Side-chain substitutions in a minibinder against a Micrococcales GNAT family acetyltransferase

The site on this GNAT family acetyltransferase from Micrococcales asks a binder to satisfy backbone hydrogen bonds, cover nonpolar side chains and accommodate charges of both signs. An exposed strand edge lies beside a helix whose face mixes hydrophobic and polar residues, and the 77-residue minibinder must span both. All structures and outcomes here are computed, so every binding effect is a prediction rather than a measurement.

Target sequence: MAAASASDSFFMRDLARRAYAIYVERIGKEPAPMTFDYAAIAASGDALLAWSDDQLVGMLITRLEDAALHIHNLAVSPDVQDLGLGSALLIEAEQLARRAGRDELGLYTNEAMLDNLTFYRRRGYQETHRNIEDGFRRVYFIKRLEPAT

Starting binder sequence: MSEIIKILKKKGNPYKLKSPNGDISLLFIFPSKKEALEVLEEIDDDEDLGSFTVRIYPDKEDGRLFIIYPLRKDDEF

Here is the predicted structure of the unmutated complex.
């Protein structure tokens, strides 16, 4: 059983471009997830992929850091928005953090992605700071997980 | 095994999850907590419970339950 394949990288890039297309006008350029090296991500084994039949409809890309699990990207197809897949993938990220011995998750998203800001705030993520990096206005979030029993 | 999946599909929308290590699970998302509990009651016949792991994740913001059914390697051969 292999990690994500080269064909998965094609579908991952396609999903990112569909999910983030609406933000191009708001930001004035393609958001970073539309230009990630998905072949490298697929080869690294850092992706959880959600398929509906033959269509990739969700992805969660994480990176394990010393103190926290970083959510690099969480994307859901517009075709299945508001059906709970984004929440389910986020819960899976929190379980991955626990299994990896981390009690903390971190992420950033673009300031113009207002739906993302609301999504994370409602789920217990707290803004820590903002930064301008490479022309992107980024909002940083952290969530500390409660101890497991 | 396939009977539990048939029961879950009565009310749940299935997604195939491919995890980072290559393992495959089915993720079922239910339209409501009630519908998830109805199918769980049907599965609560105890003869199949030892052959798989079901994880339930309540979403406090919308009240839905999510069920993850890990696929065993045998099911792929």
């Amino acid at each position: 059983m292999a990690a994500a394949s080269a064909s998965d990288s094609f579908f991952m890039r396609d999903l990112a471009r569909r999910a983030y297309a609406i933000y191009v006008e708001r930001i004035g350029k393609e958001p970073a997830p539309m230009t990630f090296d998905y072949a490298a991500i697929a080869a690294s084994g850092d992706a959880l992929l959600a398929w509906s039949d033959d269509q990739l409809v969700g992805m969660l890309i994480t990176r394990l850091e010393d103190a926290a699990l970083h959510i690099h990207n969480l994307a859901v197809s517009p075709d299945v928005q508001d059906l709970g897949l984004g929440s389910a993938l986020l819960i899976e990220a929190e379980q991955l953090a626990r299994r990896a011995g981390r009690d903390e998750l971190g992420l950033y998203t673009n300031e113009a992605m207002l739906d993302n800001l609301t999504f994370y705030r409602r789920r217990g993520y707290q803004e820590t700071h903002r930064n301008i990096e490479d022309g992107f206005r980024r909002v940083y979030f952290i969530k500390r997980l409660e101890p497991a029993t | 095994m396939s009977e539990i999946i048939k029961i879950l599909k009565k009310k749940g929308n299935p997604y195939k999850l491919k995890s980072p290590n290559g393992d495959i699970s089915l993720l079922f998302i239910f339209p409501s907590k009630k519908e998830a509990l109805e199918v769980l009651e049907e599965i609560d016949d105890d003869e199949d419970l030892g052959s798989f792991t079901v994880r339930i994740y309540p979403d406090k913001e919308d009240g839905r339950l999510f069920i993850i059914y890990p696929l065993r390697k045998d099911d792929e051969f």

In the starting model, the binder's first strand pairs with the target's, Lys16 and Lys18 making backbone hydrogen bonds to target Trp51 and Leu49, respectively. Binder Leu27, Ile29, Tyr57, Phe66 and Ile68 lie against the target helix that runs from Leu85 to Arg99. Each round makes substitutions in the binder and is compared with the baseline, the best design up to that point.

Round 1. S19T+R55A+E76S ranks worse than the starting design, which remains the baseline. Binder Thr19, like the serine, only grazes target Ala47 and Leu48, and position 76 has no persistent contact with either side chain. Ala55 removes a positive charge from near target Arg99, which might be expected to help, but makes no contact of its own. The contacts do not explain the decline.

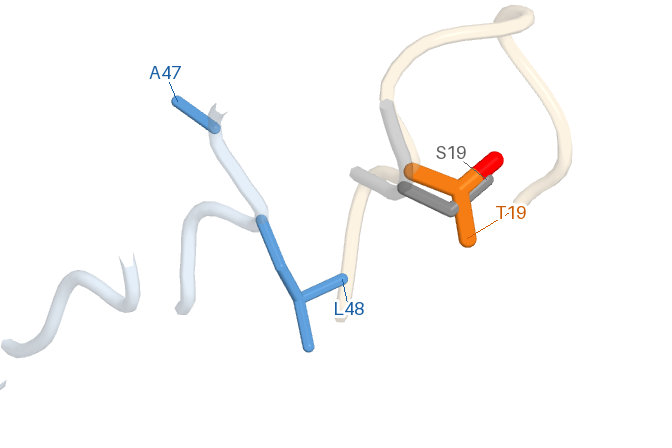
S19T beside target Ala47 and Leu48, with the old side chain in gray, the new one in orange and target residues in blue. Throughout, dashed lines are the polar contacts of just the one model drawn; some don't hold up in repeat predictions, and the text doesn't count them.

Round 2. With P20S+L27E+Y57F, predicted binding is greatly reduced, and the variant is dropped. In the baseline, binder Pro20 rests on target Gly45 and Ala47, Leu27 on Ala88, and Tyr57 on Ile91 and Gln95. The variant cannot be placed reliably, so its contacts are unknown. A carboxylate facing the methyl group of target Ala88 could be costly, but the three effects cannot be separated.

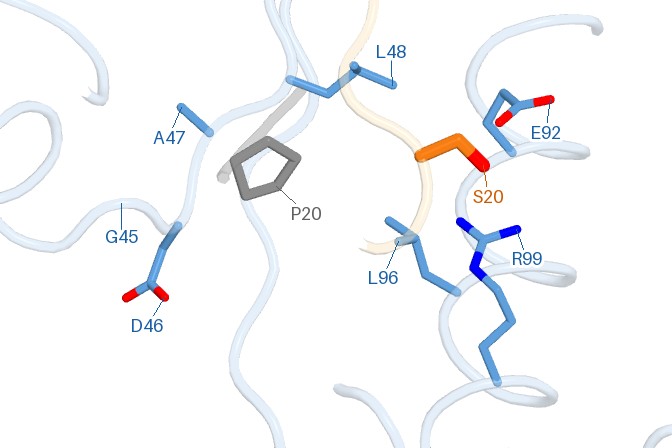
P20S, with the variant laid onto the earlier design's pose, near target Gly45, Asp46, Ala47 and Leu48.

Round 3. P20S+I29Q ranks worse and is not kept. Binder Ser20 still touches target Gly45 and now hydrogen-bonds to the Ala47 backbone. Gln29 gives up the isoleucine's contact with target Leu85, instead touching Leu83 and bonding to its backbone, while binder Phe66 loses target Ile91. The added hydrogen bonds apparently fail to repay the lost nonpolar packing, perhaps because polar groups must shed water to form them.

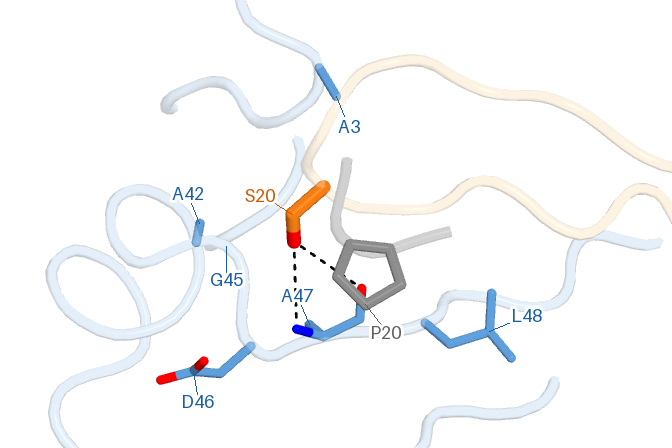
P20S next to target Gly45, Asp46, Ala47 and Leu48.

Round 4. K18I+D23K leaves predicted binding essentially unchanged, and the baseline stands. Binder Ile18 keeps the backbone bond to target Leu49 but trades the lysine's salt bridge with Asp8 for packing against Trp51. Position 23 remains without a stable contact, and binder Tyr57 gains target Gly84 and Ala88. The salt bridge therefore seems replaceable.

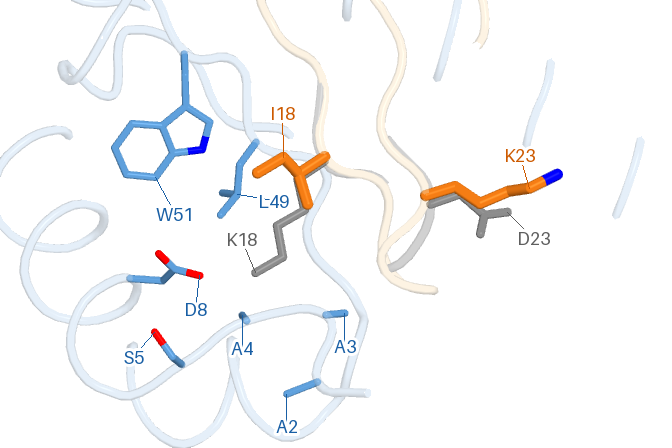
K18I and D23K, shown with target Asp8, Leu49 and Trp51.

Round 5. Predicted binding is reduced by K16R+L27R+E61D, which is set aside. Binder Arg16 keeps its backbone bond to target Trp51 and adds packing there. Arg27 exchanges the leucine's contact with target Ala88 for a salt bridge to Glu92, and Asp61 touches Arg123 as well as Arg122. However, the binder shifts: its Tyr15 leaves target Ser52 and Val57 for Ala50, and its Arg64 loses a bond to the target Leu83 backbone. This displacement may outweigh the new contacts.

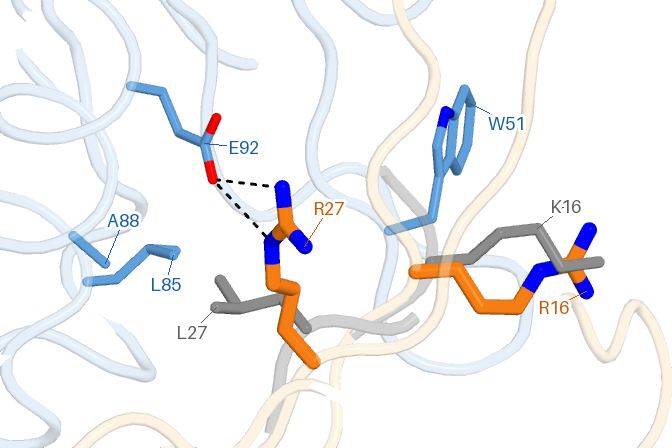
K16R and L27R with target Trp51, Leu85, Ala88 and Glu92.

Round 6. K16N+L17V+R64H ranks below the baseline and is discarded. Binder Asn16 preserves the backbone bond to target Trp51, and Val17 touches Leu48 in addition to Ala50. The clearest loss is at binder position 64, where arginine donates hydrogen bonds to the backbone of target Asp82 and Leu83, whereas the shorter histidine only lies against Leu83 and Gly84. That loss is a plausible cause, though it is not tested alone.

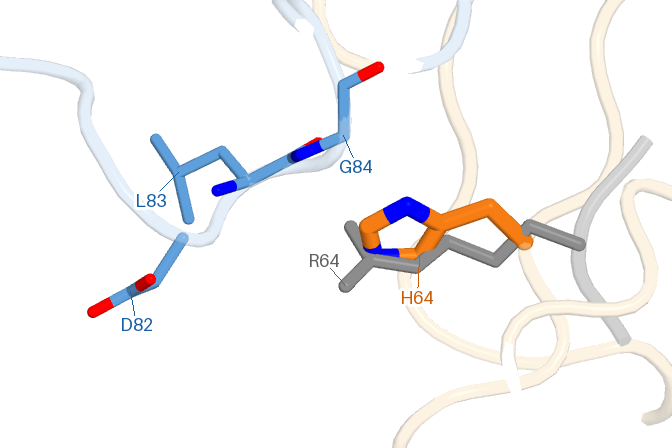
R64H beside target Asp82, Leu83 and Gly84.

Round 7. Y15F+K18E ranks better and becomes the baseline. Binder Phe15 covers the same target residues as tyrosine, Ser52, Val57 and Leu85, without carrying a hydroxyl into this largely nonpolar patch. Glu18 keeps the backbone bond to target Leu49, packs against that residue and accepts a hydrogen bond from Trp51. The gain comes even though the salt bridge to target Asp8 gives way to neighboring negative charges. Either substitution, or both, could be responsible.

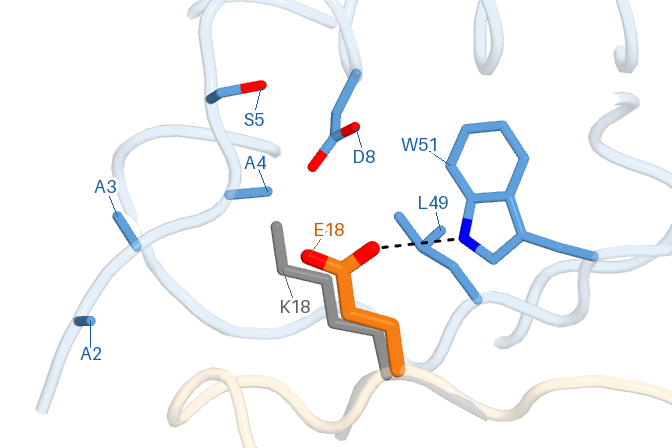
K18E among target Asp8, Leu49 and Trp51.

Round 8. E18M+P20I sharply reduces predicted binding and is not carried forward. No dependable model of the complex emerges. Methionine cannot be expected to replace the hydrogen bond from binder Glu18 to target Trp51, and isoleucine removes the proline ring that sits on target Gly45 and Ala47. Proline also restrains the backbone, so its loss may loosen the loop that follows the paired strand.

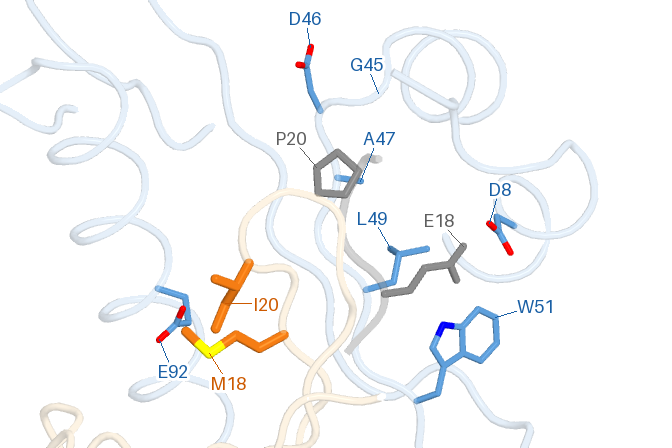
E18M and P20I, with the variant laid onto the earlier design's pose, near target Gly45, Ala47, Leu49 and Trp51.

Round 9. E18I+L49V ranks worse, leaving the baseline in place. Binder Ile18 retains the backbone bond to target Leu49 and packs on Trp51 instead of hydrogen-bonding to it. The binder's own position 49, in its third helix, has no lasting target contact as leucine or valine. Binder Asp59, Glu61 and Arg64 even gain contacts, so the interface gives no clear explanation, and an effect on the binder's fold is possible.

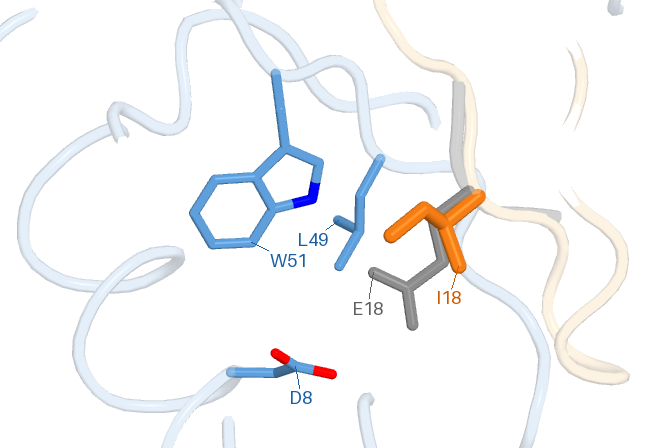
E18I with target Asp8, Leu49 and Trp51.

Round 10. Predicted binding is improved by S19A+F66Y+I68V, and all three substitutions enter the baseline. Binder Tyr66 keeps the phenylalanine's packing on target Ala88 and Ile91, extends it to Glu92, and hydrogen-bonds to both Glu92 and the Ala88 backbone. The smaller Val68 now only brushes target Glu92, possibly leaving room for the hydroxyl. Binder Ala19 is as marginal a contact as serine, and Leu27 loses target Ala88. Tyr66 is the likeliest contributor because it adds polar bonds while keeping its packing, but it is not isolated.

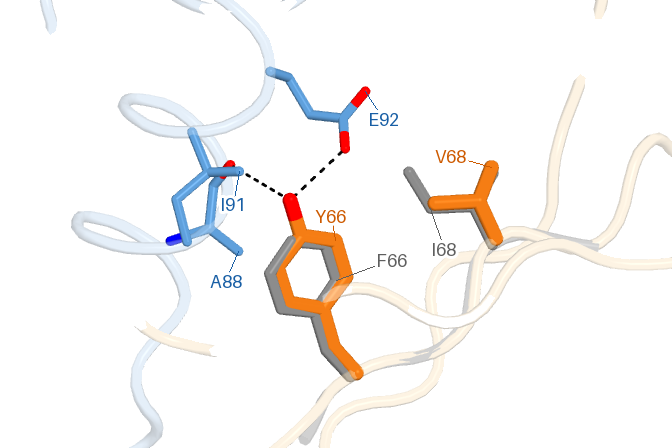
F66Y and I68V against target Ala88, Ile91 and Glu92.

Round 11. E18I+D62E ranks level with the baseline and is not adopted. Binder Ile18 again replaces the hydrogen bond to target Trp51 with packing, and it removes the negative charge near Asp8. Position 62 stays clear of the target. Elsewhere, binder Pro20 gains target Leu48 and Lys60 gains Arg122, while Pro58 loses Ile91. These exchanges appear to balance.

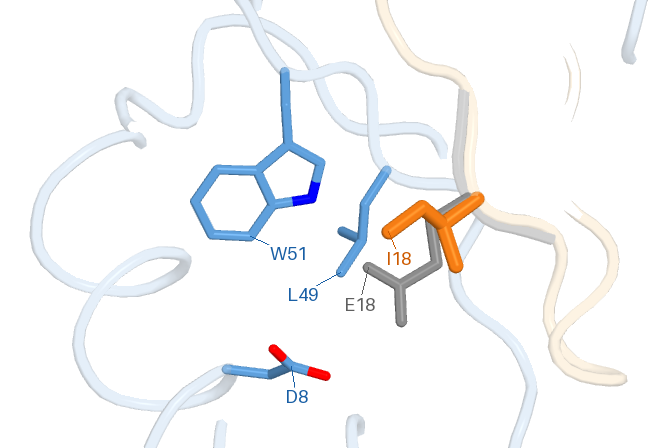
E18I near target Asp8, Leu49 and Trp51.

Round 12. For E18I+I24V, predicted binding is about unchanged, so the baseline is retained. Binder Ile18 makes the same contacts as in round 11, and Val24 makes only a glancing one with target Met1. Binder Pro20 picks up target Asp46, and Asp59 picks up Arg123. Together these two rounds suggest that the glutamate's bond to target Trp51 is dispensable, and that L49V may account for the decline in round 9.

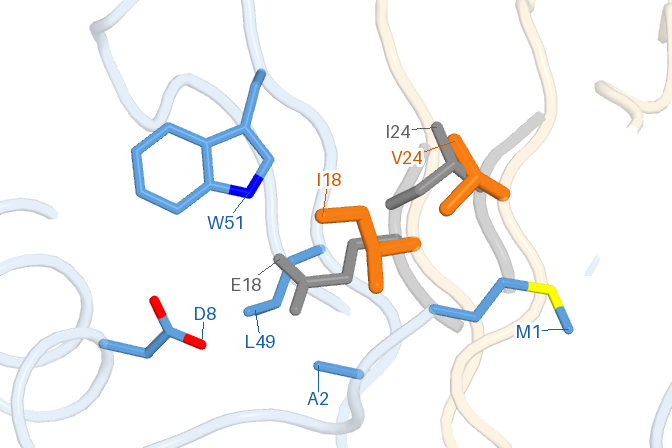
E18I and I24V with target Met1, Asp8, Leu49 and Trp51.

Round 13. E18M+P58T ranks worse and is not retained. Binder Met18 bonds to and packs on target Leu49 but no longer engages Trp51. Thr58 scarcely reaches target Ile91, on which the proline rests. Nearby, binder Tyr57 loses its packing and backbone hydrogen bond at target Gly84, and Arg55 loses Gln95. Although binder Leu17, Leu27 and Ile29 gain contacts, the pattern suggests that Pro58 helps hold its loop against the target helix.

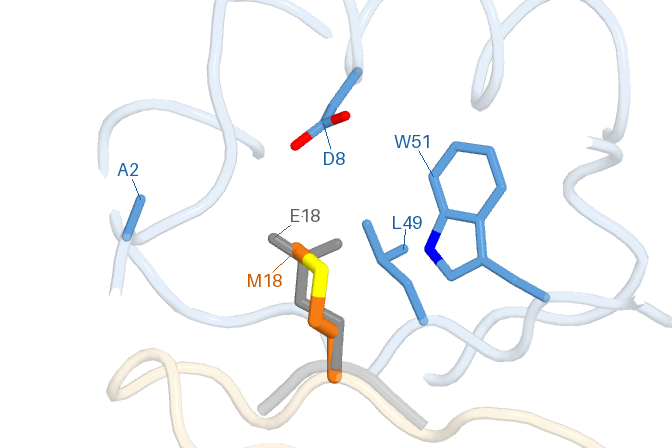
E18M beside target Asp8, Leu49 and Trp51.

Round 14. E18T+E41K+E42K ranks far worse, and the baseline holds. Binder Thr18 preserves the hydrogen bonds to target Leu49 and Trp51, and positions 41 and 42 have no steady target contact before or after. Binder Pro58 loses target Ile91, while Leu27 and Ile29 gain contacts. These modest changes do not explain so large a drop. Reversing two charges in the binder's second helix may disturb its fold or overall electrostatics.

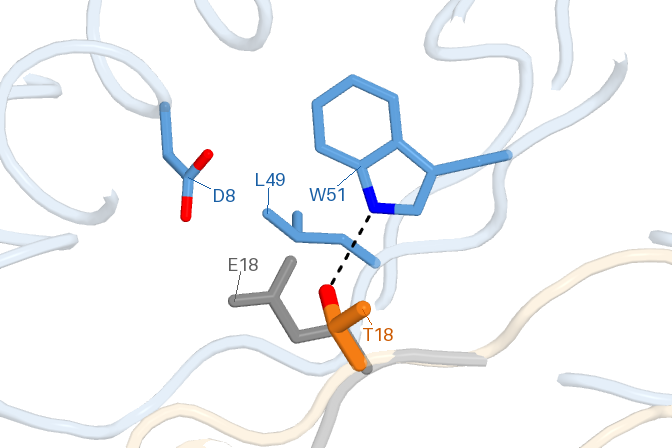
E18T with target Asp8, Leu49 and Trp51.

Round 15. A large reduction in predicted binding follows L8A+E18I+T53Q, which is dropped. Binder Ile18 behaves as in rounds 11 and 12, where it is tolerated. Target Ala88 loses binder Tyr57 but gains Leu27, and neither position 8 nor 53 holds a contact with the target. The cause may lie within the binder, where shortening Leu8 or replacing the strand-favoring Thr53 could weaken the scaffold.

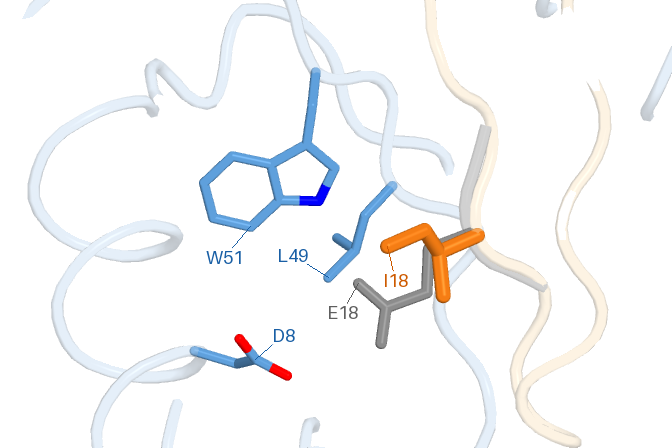
E18I alongside target Asp8, Leu49 and Trp51.

Round 16. F15S+K16W ranks much worse and is not kept. Binder Ser15 makes only faint contact with target Trp51 and Val57, where phenylalanine covers Ser52, Val57 and Leu85. Trp16 keeps the backbone bond to target Trp51 but adds no packing despite its size. Uncovering the nonpolar patch is the most likely cause.

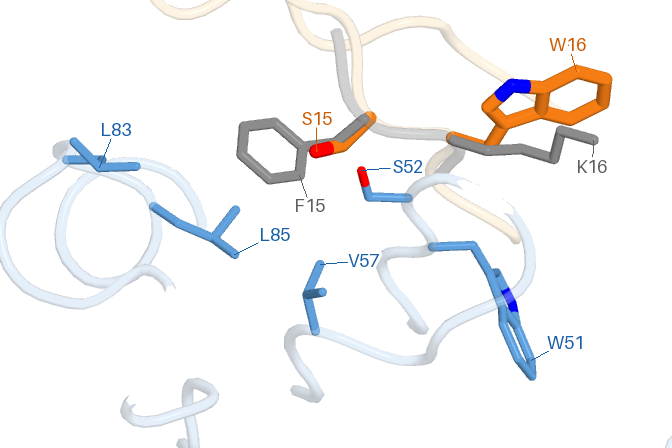
F15S and K16W with target Trp51, Ser52, Val57 and Leu85.

Round 17. With F15L+Y66W, predicted binding is strongly reduced, and the baseline is kept. Binder Leu15 reaches all the phenylalanine's target partners, plus Trp51. The bulkier Trp66 lies on target Ser87 and Ala88, losing both of the tyrosine's hydrogen bonds and its packing on Ile91 and Glu92. Binder Tyr57 and Pro58 also lose target Ala88 and Ile91, respectively. The contacts point mainly to position 66, although a poorer fit of leucine cannot be excluded.

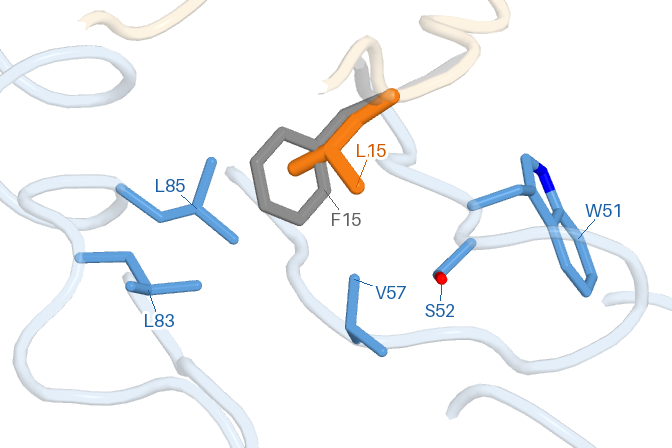
F15L against target Trp51, Ser52, Val57 and Leu85.

The best design overall is that of round 10, carrying Y15F+K18E+S19A+F66Y+I68V. It ranks far better than the starting design, and its interface is predicted with confidence.

Final binder sequence: MSEIIKILKKKGNPFKLEAPNGDISLLFIFPSKKEALEVLEEIDDDEDLGSFTVRIYPDKEDGRLYIVYPLRKDDEF

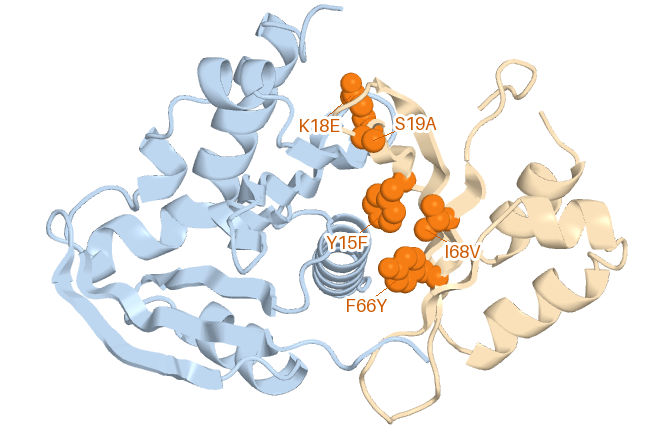
The whole final complex, with the target in pale blue, the binder in pale orange and the side chains that differ from the start as orange spheres.

Along the target's strand edge, the predictions favor backbone pairing from binder positions 16 and 18 to target Trp51 and Leu49. An aromatic ring at binder position 15, phenylalanine in the best design, covers target Ser52, Val57 and Leu85, while Leu17 lies on Leu48 and Ala50 and Pro20 on Gly45 and Ala47. Binder position 18 appears more permissive: glutamate and isoleucine can rank alike, and a salt bridge to target Asp8 is not required.

On the target helix, the predictions favor nonpolar packing supplemented by hydrogen bonds. Binder Tyr66, beside a small Val68, covers target Ala88 and Ile91 while bonding to Glu92 and the Ala88 backbone. Binder Ile29 covers target Leu85, and Pro58 covers Ile91. Binder Tyr57 and Arg64 bond to the backbone of target Gly84 and Leu83, respectively, and Arg55 forms a salt bridge with Glu92.

The predictions disfavor variants with a small polar residue at binder position 15, a charge at 27, glutamine at 29, histidine at 64, tryptophan at 66, or a replacement for proline at 20 or 58. Each comes with other substitutions, so the individual effects remain inferred. Positions away from the interface also warrant care, since variants altering binder Leu8, Glu41, Glu42, Leu49 or Thr53 rank worse with little visible change at the target surface.